# Side-chain replacements in a nanobody against a fungal carrier domain

The target was the carrier domain of D-lysergyl-peptide-synthetase subunit 2 from Epichloe festucae var. lolii.

Target sequence: APQTTTEKLLQQYFARVLNIPVEQVGADDHFFQRGGDSLTAMKLVAMARKDKHKLTVQDIFDSPRLSALACVVRSGK

Starting nanobody binder, numbered sequentially rather than by an antibody scheme: QVQLVESGGGLVQAGGSLRLACIASGRISSTDVMAWFRQAPGKEREFVAAIIWVEDFTYYGESVKGRFTISRDNAKNTVYLQMNRLKPEDTAVYFCAAGGLSYRGRGWEIRAGFWGQGTQVTVSS

Backbone model:
């Protein structure tokens, strides 16, 4: 299960763009293996930027597991 | 309704270069990925490279990273694949594709998209 604040944030984003219940999103989930694609990755990046988090489509492709991706997300401050 | 036509394939010596082009007829969505795949005889289709409009983003298969460069000219609806330092194992039919780039257990693929007819690239030793 997601543990950190950033992992819980990504859990919400994964759930939303993948259209799956948030409680079914685990920390080891691979974005693309859970049904993600380039379009949903772009949507996730757009949500993160709206919430002032720095995340790129490249980040998702390079680190597609939720826990690994959480390590590269930067807060906009 | 979208057709993709590849060109630029041919015979080249190992170490040489080729530039492939993929011209789209019709409108490609700004959120679509344009990608190159290849298939050697007797092998499964393999992801080569992809480019996305929304981000300044390119993505490459491990076997071509550092040697191939994908680019696009949005005004001409064209995607290019610059292939440098070619090796005999790069010999394949190269396909252009447009759509959503997704991963299935065996590799990357294009979902709900369009494919070209392919262009042959042959690299001799």
């Amino acid at each position: 299960a997601p543990q950190t604040t950033t992992e819980k944030l990504l859990q919400q984003y994964f759930a939303r763009v993948l259209n799956i219940p948030v409680e079914q999103v685990g920390a080891d989930d691979h974005f693309f293996q859970r049904g993600g694609d380039s379009l949903t990755a772009m949507k996730l990046v757009a949500m993160a930027r709206k919430d002032k988090h720095k995340l790129t489509v490249q980040d998702i492709f390079d680190s597609p597991r939720l826990s690994a991706l959480a390590c590269v997300v930067r807060s906009g401050k | 309704q979208v057709q993709l036509v590849e060109s630029g394939g041919g015979l080249v010596q190992a170490g040489g270069s080729l530039r492939l082009a993929c011209i789209a007829s019709g409108r490609i969505s700004s959120t679509d990925v344009m990608a190159w795949f290849r298939q050697a005889p007797g092998k499964e289709r393999e992801f080569v490279a992809a480019i996305i409009w929304v981000e300044d983003f390119t993505y490459y298969g491990e076997s071509v990273k550092g040697r191939f460069t994908i680019s696009r000219d949005n005004a001409k609806n064209t995607v290019y694949l610059q292939m440098n330092r070619l090796k005999p194992e790069d010999t394949a039919v190269y396909f252009c594709a447009a759509g959503g780039l997704s991963y299935r257990g065996r590799g990357w693929e294009i979902r709900a998209g369009f494919w070209g007819q392919g262009t042959q690239v042959t690299v001799s030793s």

All structures and binding outcomes here were computed predictions, and none was measured experimentally.

## Round 1: F57->L + Y59->F + L101->F

Placed in the starting binder, which served as the first baseline, F57->L + Y59->F + L101->F shifted predicted binding unfavorably. Binder F57 and Y59 in CDR2 and L101 in CDR3 had all rested against target F61. The variant could not be positioned reliably, so its contacts were unknown and no single replacement could be blamed. The baseline stood.

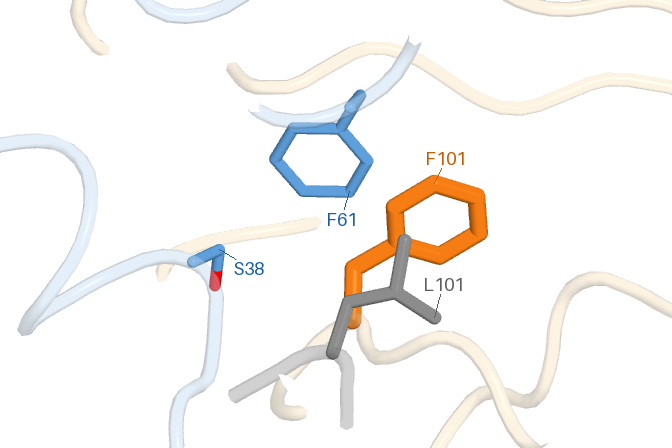
L101->F near target S38 and F61, with the old side chain gray, the new one orange and target residues blue. Each close-up shows one of several predicted models, with close polar atoms joined by dashes; the discussion ignores those that don't recur across predictions.

## Round 2: R111->N

The R111->N variant was judged equivalent to the baseline in predicted binding. Neither side chain at this CDR3 position held a steady contact with the target, consistent with the lack of effect. Arginine was retained.

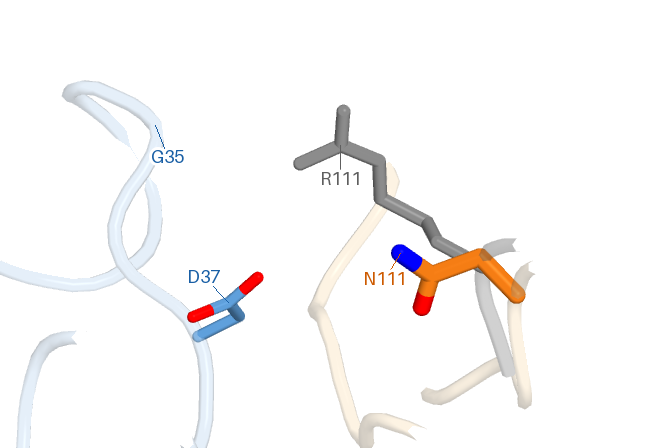
R111->N with target G35 and D37.

## Round 3: G100->H

Introduced into CDR3, G100->H improved the predicted affinity. Glycine had only grazed target S38, whereas histidine packed against target L39. The added ring probably covered nonpolar surface that glycine, lacking a side chain, could not reach. This variant became the baseline.

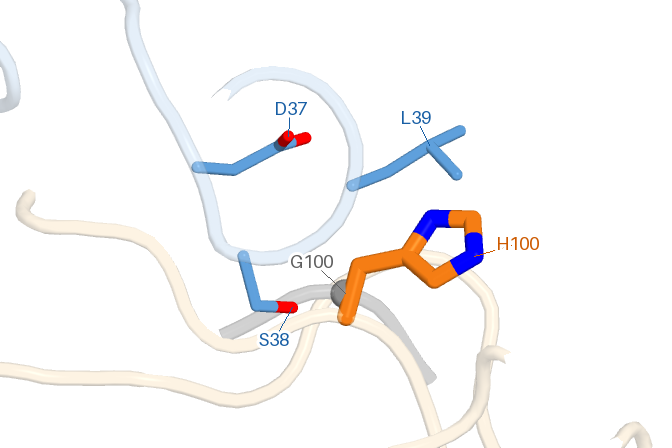
G100->H with target D37, S38 and L39.

## Round 4: F57->V

The modelled outcome for F57->V was a loss relative to the baseline. The binder's phenylalanine had spanned target V57, Q58 and F61, and valine kept only the first two. The shorter side chain apparently gave up useful packing between aromatic rings, and it was not adopted.

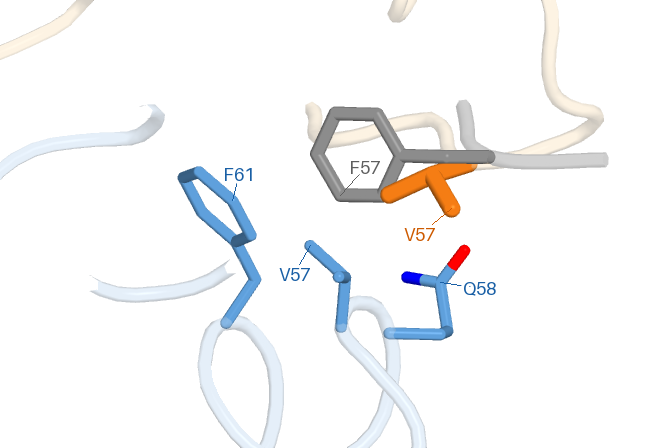
Binder F57->V with target V57, Q58 and F61.

## Round 5: T31->P

T31->P in CDR1 was predicted to bind more loosely than the baseline. Threonine had lain against target L39 and M42, while proline made no stable contact. A backbone hydrogen bond from binder T58 to target Q58 also disappeared. Proline's constrained backbone may have altered the loop and how the binder sat, and threonine stayed.

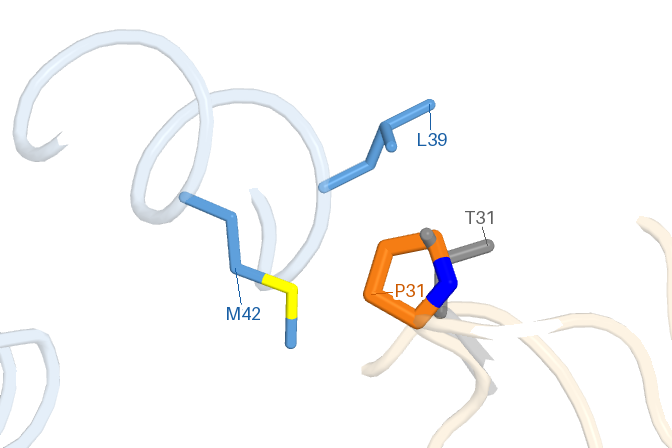
T31->P with target L39 and M42.

## Round 6: D32->S + I52->M + Y103->W

Together, D32->S + I52->M + Y103->W shifted computed binding favorably. In CDR2, methionine kept isoleucine's contact with target M42 and also reached target V57, as might suit a long, flexible, nonpolar side chain. In CDR3, tryptophan kept tyrosine's contact with target F32 but not with Q33. Binder position 32 in CDR1 had no steady contact before or after. The individual contributions could not be separated, and all three replacements entered the baseline.

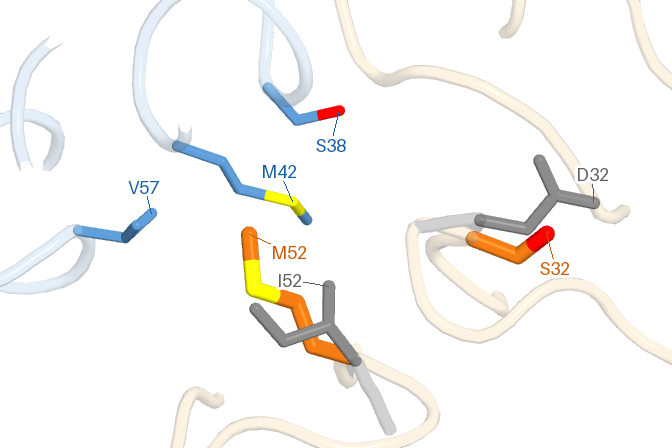
I52->M and D32->S with target S38, M42 and V57.

## Round 7: Y59->Q + L101->F + S102->T

Predicted binding of the Y59->Q + L101->F + S102->T variant was far worse than that of the baseline. Tyrosine had packed against target F61, whereas glutamine only brushed target Q58, F61 and D62. Phenylalanine preserved leucine's backbone hydrogen bonds with target S38 and its contact with F61. Threonine stayed against target D37, like serine, and added a hydrogen bond to the backbone of target G36.

Loss of the tyrosine ring was a plausible cause, although this round did not isolate it. None of the three was kept.

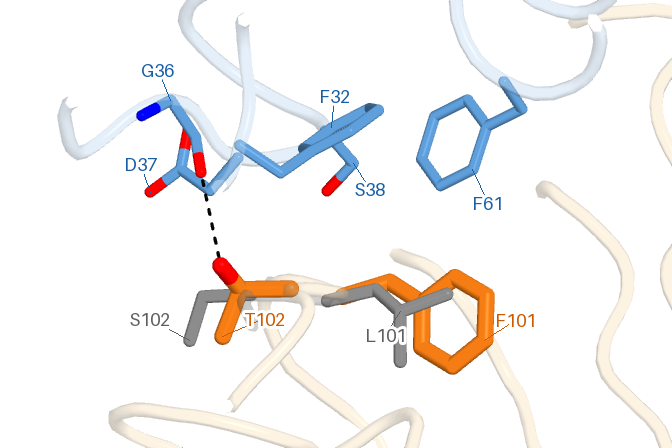
L101->F and S102->T with target F32, G36, D37, S38 and F61.

## Round 8: T31->N

Introduced into CDR1, T31->N conserved the expected affinity. Asparagine lay against target L39 and M42 as threonine had, suggesting that either small polar residue could serve. The baseline was unchanged.

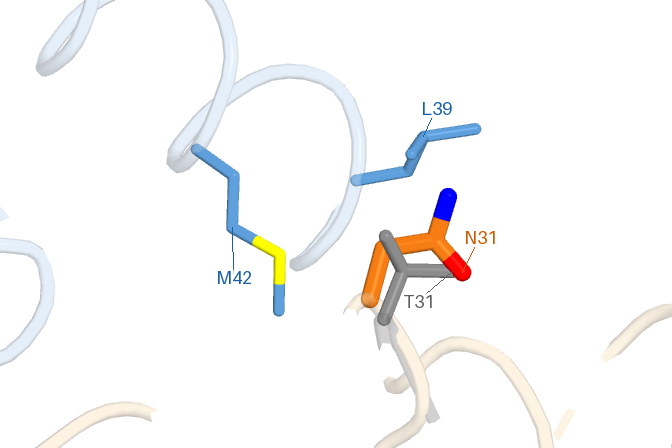
T31->N with target L39 and M42.

## Round 9: W108->T

Against the baseline, W108->T was a loss in predicted binding. This CDR3 tryptophan had bridged target F32 and F61, and threonine held neither. Binder W103 gained a contact with target H30, but that apparently did not make up for removing a broad ring from two aromatic partners. Binder W108 was retained.

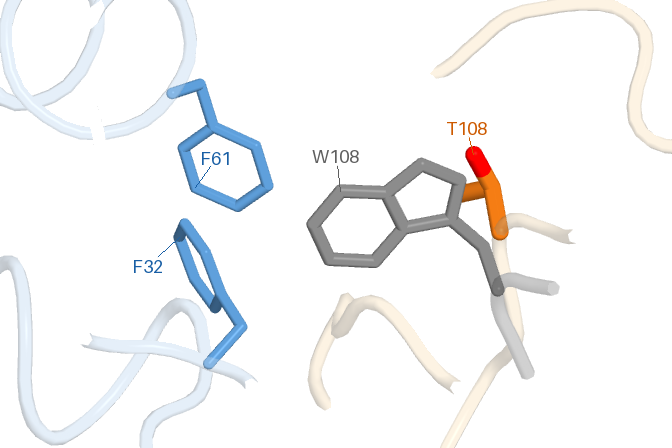
W108->T with target F32 and F61.

## Round 10: I28->T

The prediction flagged I28->T as probably tighter than the baseline. Neither residue at this CDR1 position engaged the target steadily, but contacts changed elsewhere. Binder S32 gained packing and a hydrogen bond with target S38, and binder R111 formed a salt bridge with target D37. Binder T31 meanwhile lost its contacts with target L39 and M42. The benefit thus appeared indirect, perhaps through a repositioned loop, and the replacement was carried forward.

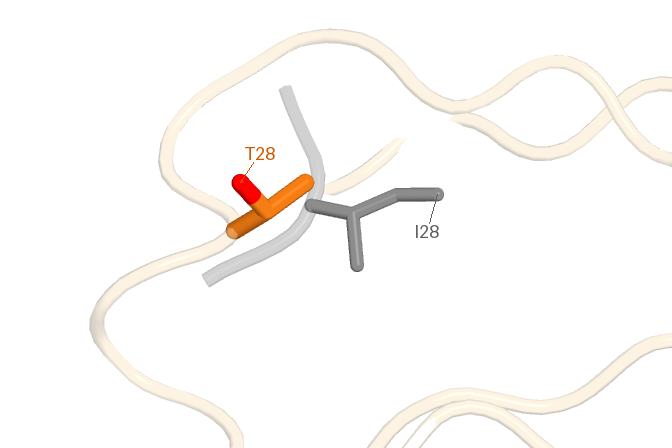
I28->T, with no target residue close enough to be drawn.

## Round 11: V33->T

Placed in the new baseline, V33->T weakened modelled binding. This CDR1 valine had made only glancing contact with target S38, to which threonine formed a hydrogen bond. Binder S32 stopped packing against that serine, while binder E55 gained contact with target M42. The new bond may not have repaid the cost of stripping water from a hydroxyl and disturbing its neighbor. Valine stayed.

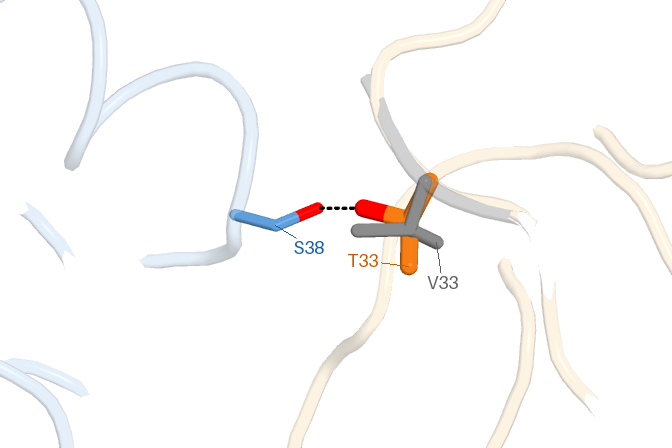
V33->T with target S38.

## Round 12: S32->E

The S32->E variant was judged on a par with the baseline in computed binding. Glutamate kept serine's hydrogen bond to target S38 and its packing with S38 and L39. It also reached target M42 and hydrogen-bonded to the L39 backbone. These additions brought no evident advantage, and serine was kept.

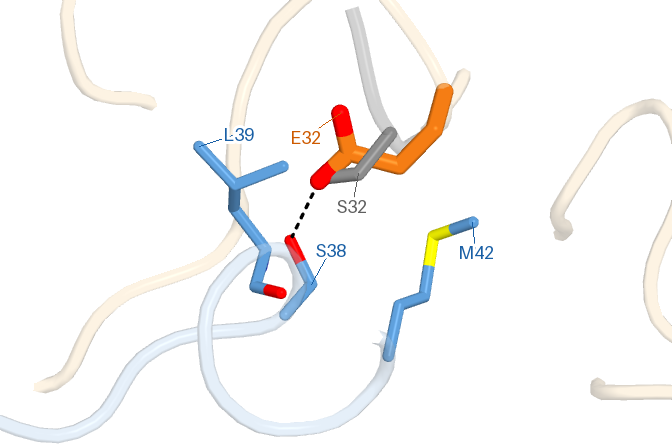
S32->E with target S38, L39 and M42.

## Round 13: S32->K

At the same position, S32->K compromised the predicted affinity. Lysine touched target M42 instead of S38 and L39, and the salt bridge between binder R111 and target D37 was lost. A long, positively charged side chain may have disturbed that pairing. The baseline stood.

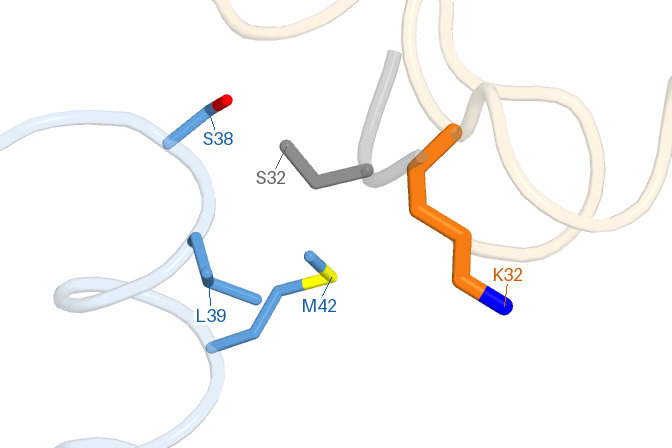
S32->K with target S38, L39 and M42.

## Round 14: L101->I

The computed outcome for L101->I was a loss against the baseline. Isoleucine retained leucine's backbone hydrogen bonds with target S38 and its packing against target F61, so the contacts did not explain the result. Branching closer to the backbone may have fitted less comfortably, and leucine remained.

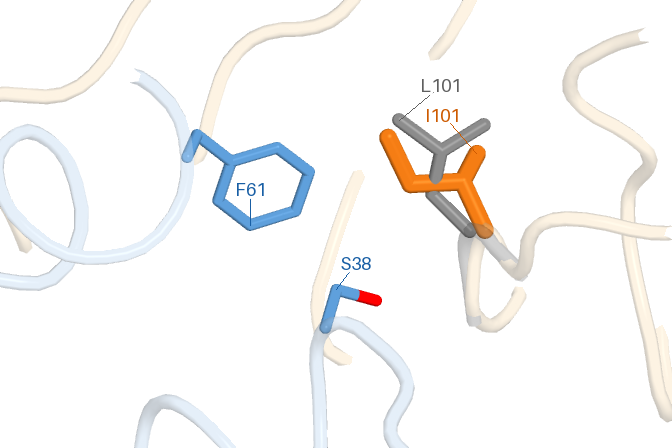
L101->I with target S38 and F61.

## Round 15: S32->F

S32->F was probably indistinguishable from the baseline in predicted binding. Phenylalanine gave up serine's contacts with target S38 and L39 and formed no stable ones of its own. Binder T31, however, returned to target L39 and M42, which may have compensated. The replacement was not adopted.

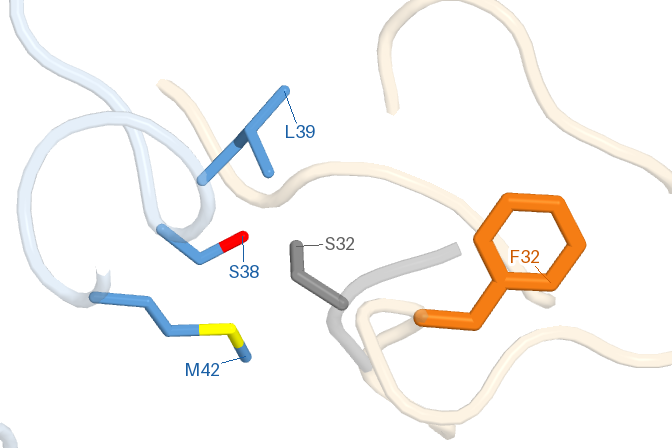
Binder S32->F with target S38, L39 and M42.

## Round 16: Y59->S

Placed in the baseline, Y59->S shifted expected binding unfavorably. Tyrosine had rested against target F61, while serine made no lasting contact. Because serine also carries a hydroxyl, the result pointed to the ring's bulk and reach as the useful features. Tyrosine was retained.

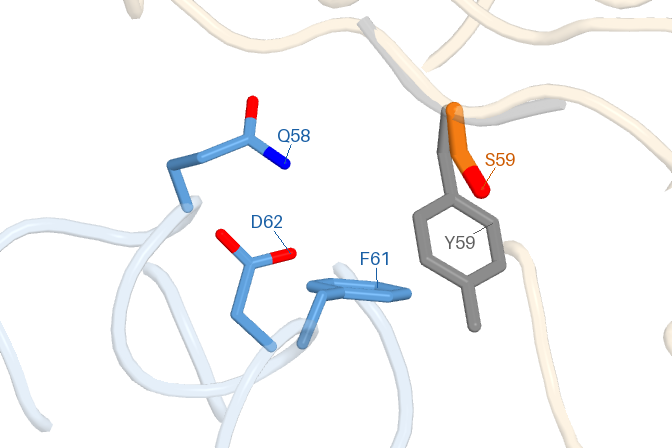
Y59->S with target Q58, F61 and D62.

## Round 17: S102->G

The S102->G variant was judged better than the baseline in predicted binding. Both residues only skimmed target G36 and D37, but other parts of CDR3 gained contacts. Binder H100 and R111 now packed against target D37, and R111 hydrogen-bonded to the backbone of target G35. Glycine's backbone freedom may have let CDR3 settle against this target loop. The replacement was kept.

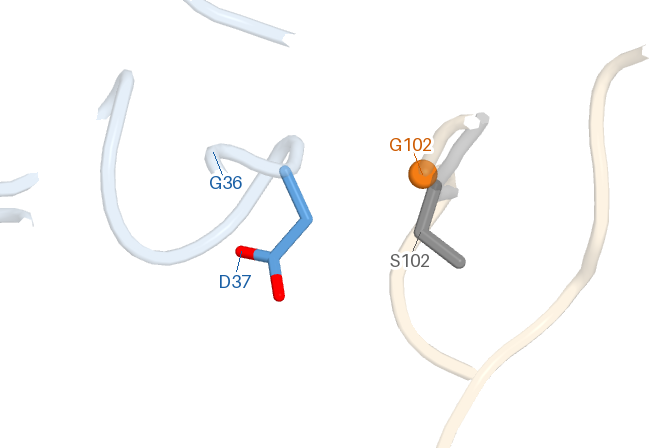
S102->G with target G36 and D37.

## Final design and target preferences

The best design carried I28->T + D32->S + I52->M + G100->H + S102->G + Y103->W. It was predicted to bind far better than the starting nanobody, with a confidently modelled interface.

Final sequence: QVQLVESGGGLVQAGGSLRLACIASGRTSSTSVMAWFRQAPGKEREFVAAIMWVEDFTYYGESVKGRFTISRDNAKNTVYLQMNRLKPEDTAVYFCAAGHLGWRGRGWEIRAGFWGQGTQVTVSS

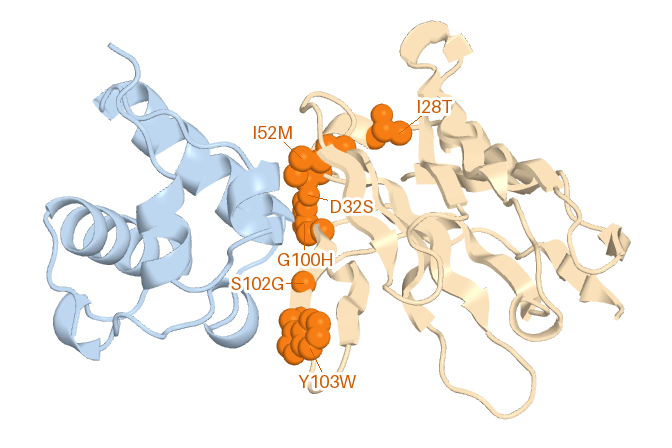
The final complex, with the target pale blue, the binder pale orange and side chains that differ from the start as orange spheres.

The predictions favored large, mostly nonpolar side chains around target F61: aromatic rings at binder positions 57, 59 and 108, and leucine at 101, whose backbone also bonded to target S38. Binder M52 covered target M42 and V57, and binder W103 met target F32, although neither replacement was tested alone.

Along target G35 to L39, the predictions favored binder H100 for packing and a flexible G102, with binder R111 pairing with target D37. That arginine had been replaceable before the salt bridge formed and was not retested. Threonine was preferred to isoleucine at binder position 28 despite making no steady contact, and binder position 32 accepted serine, glutamate or phenylalanine.

In the binder, the predictions disfavored small residues at 57, 59 or 108, proline at 31, lysine at 32, threonine at 33 and isoleucine at 101. Added hydrogen bonds alone did not reliably improve predicted binding, and every favored design kept the binder's aromatic residues around target F61.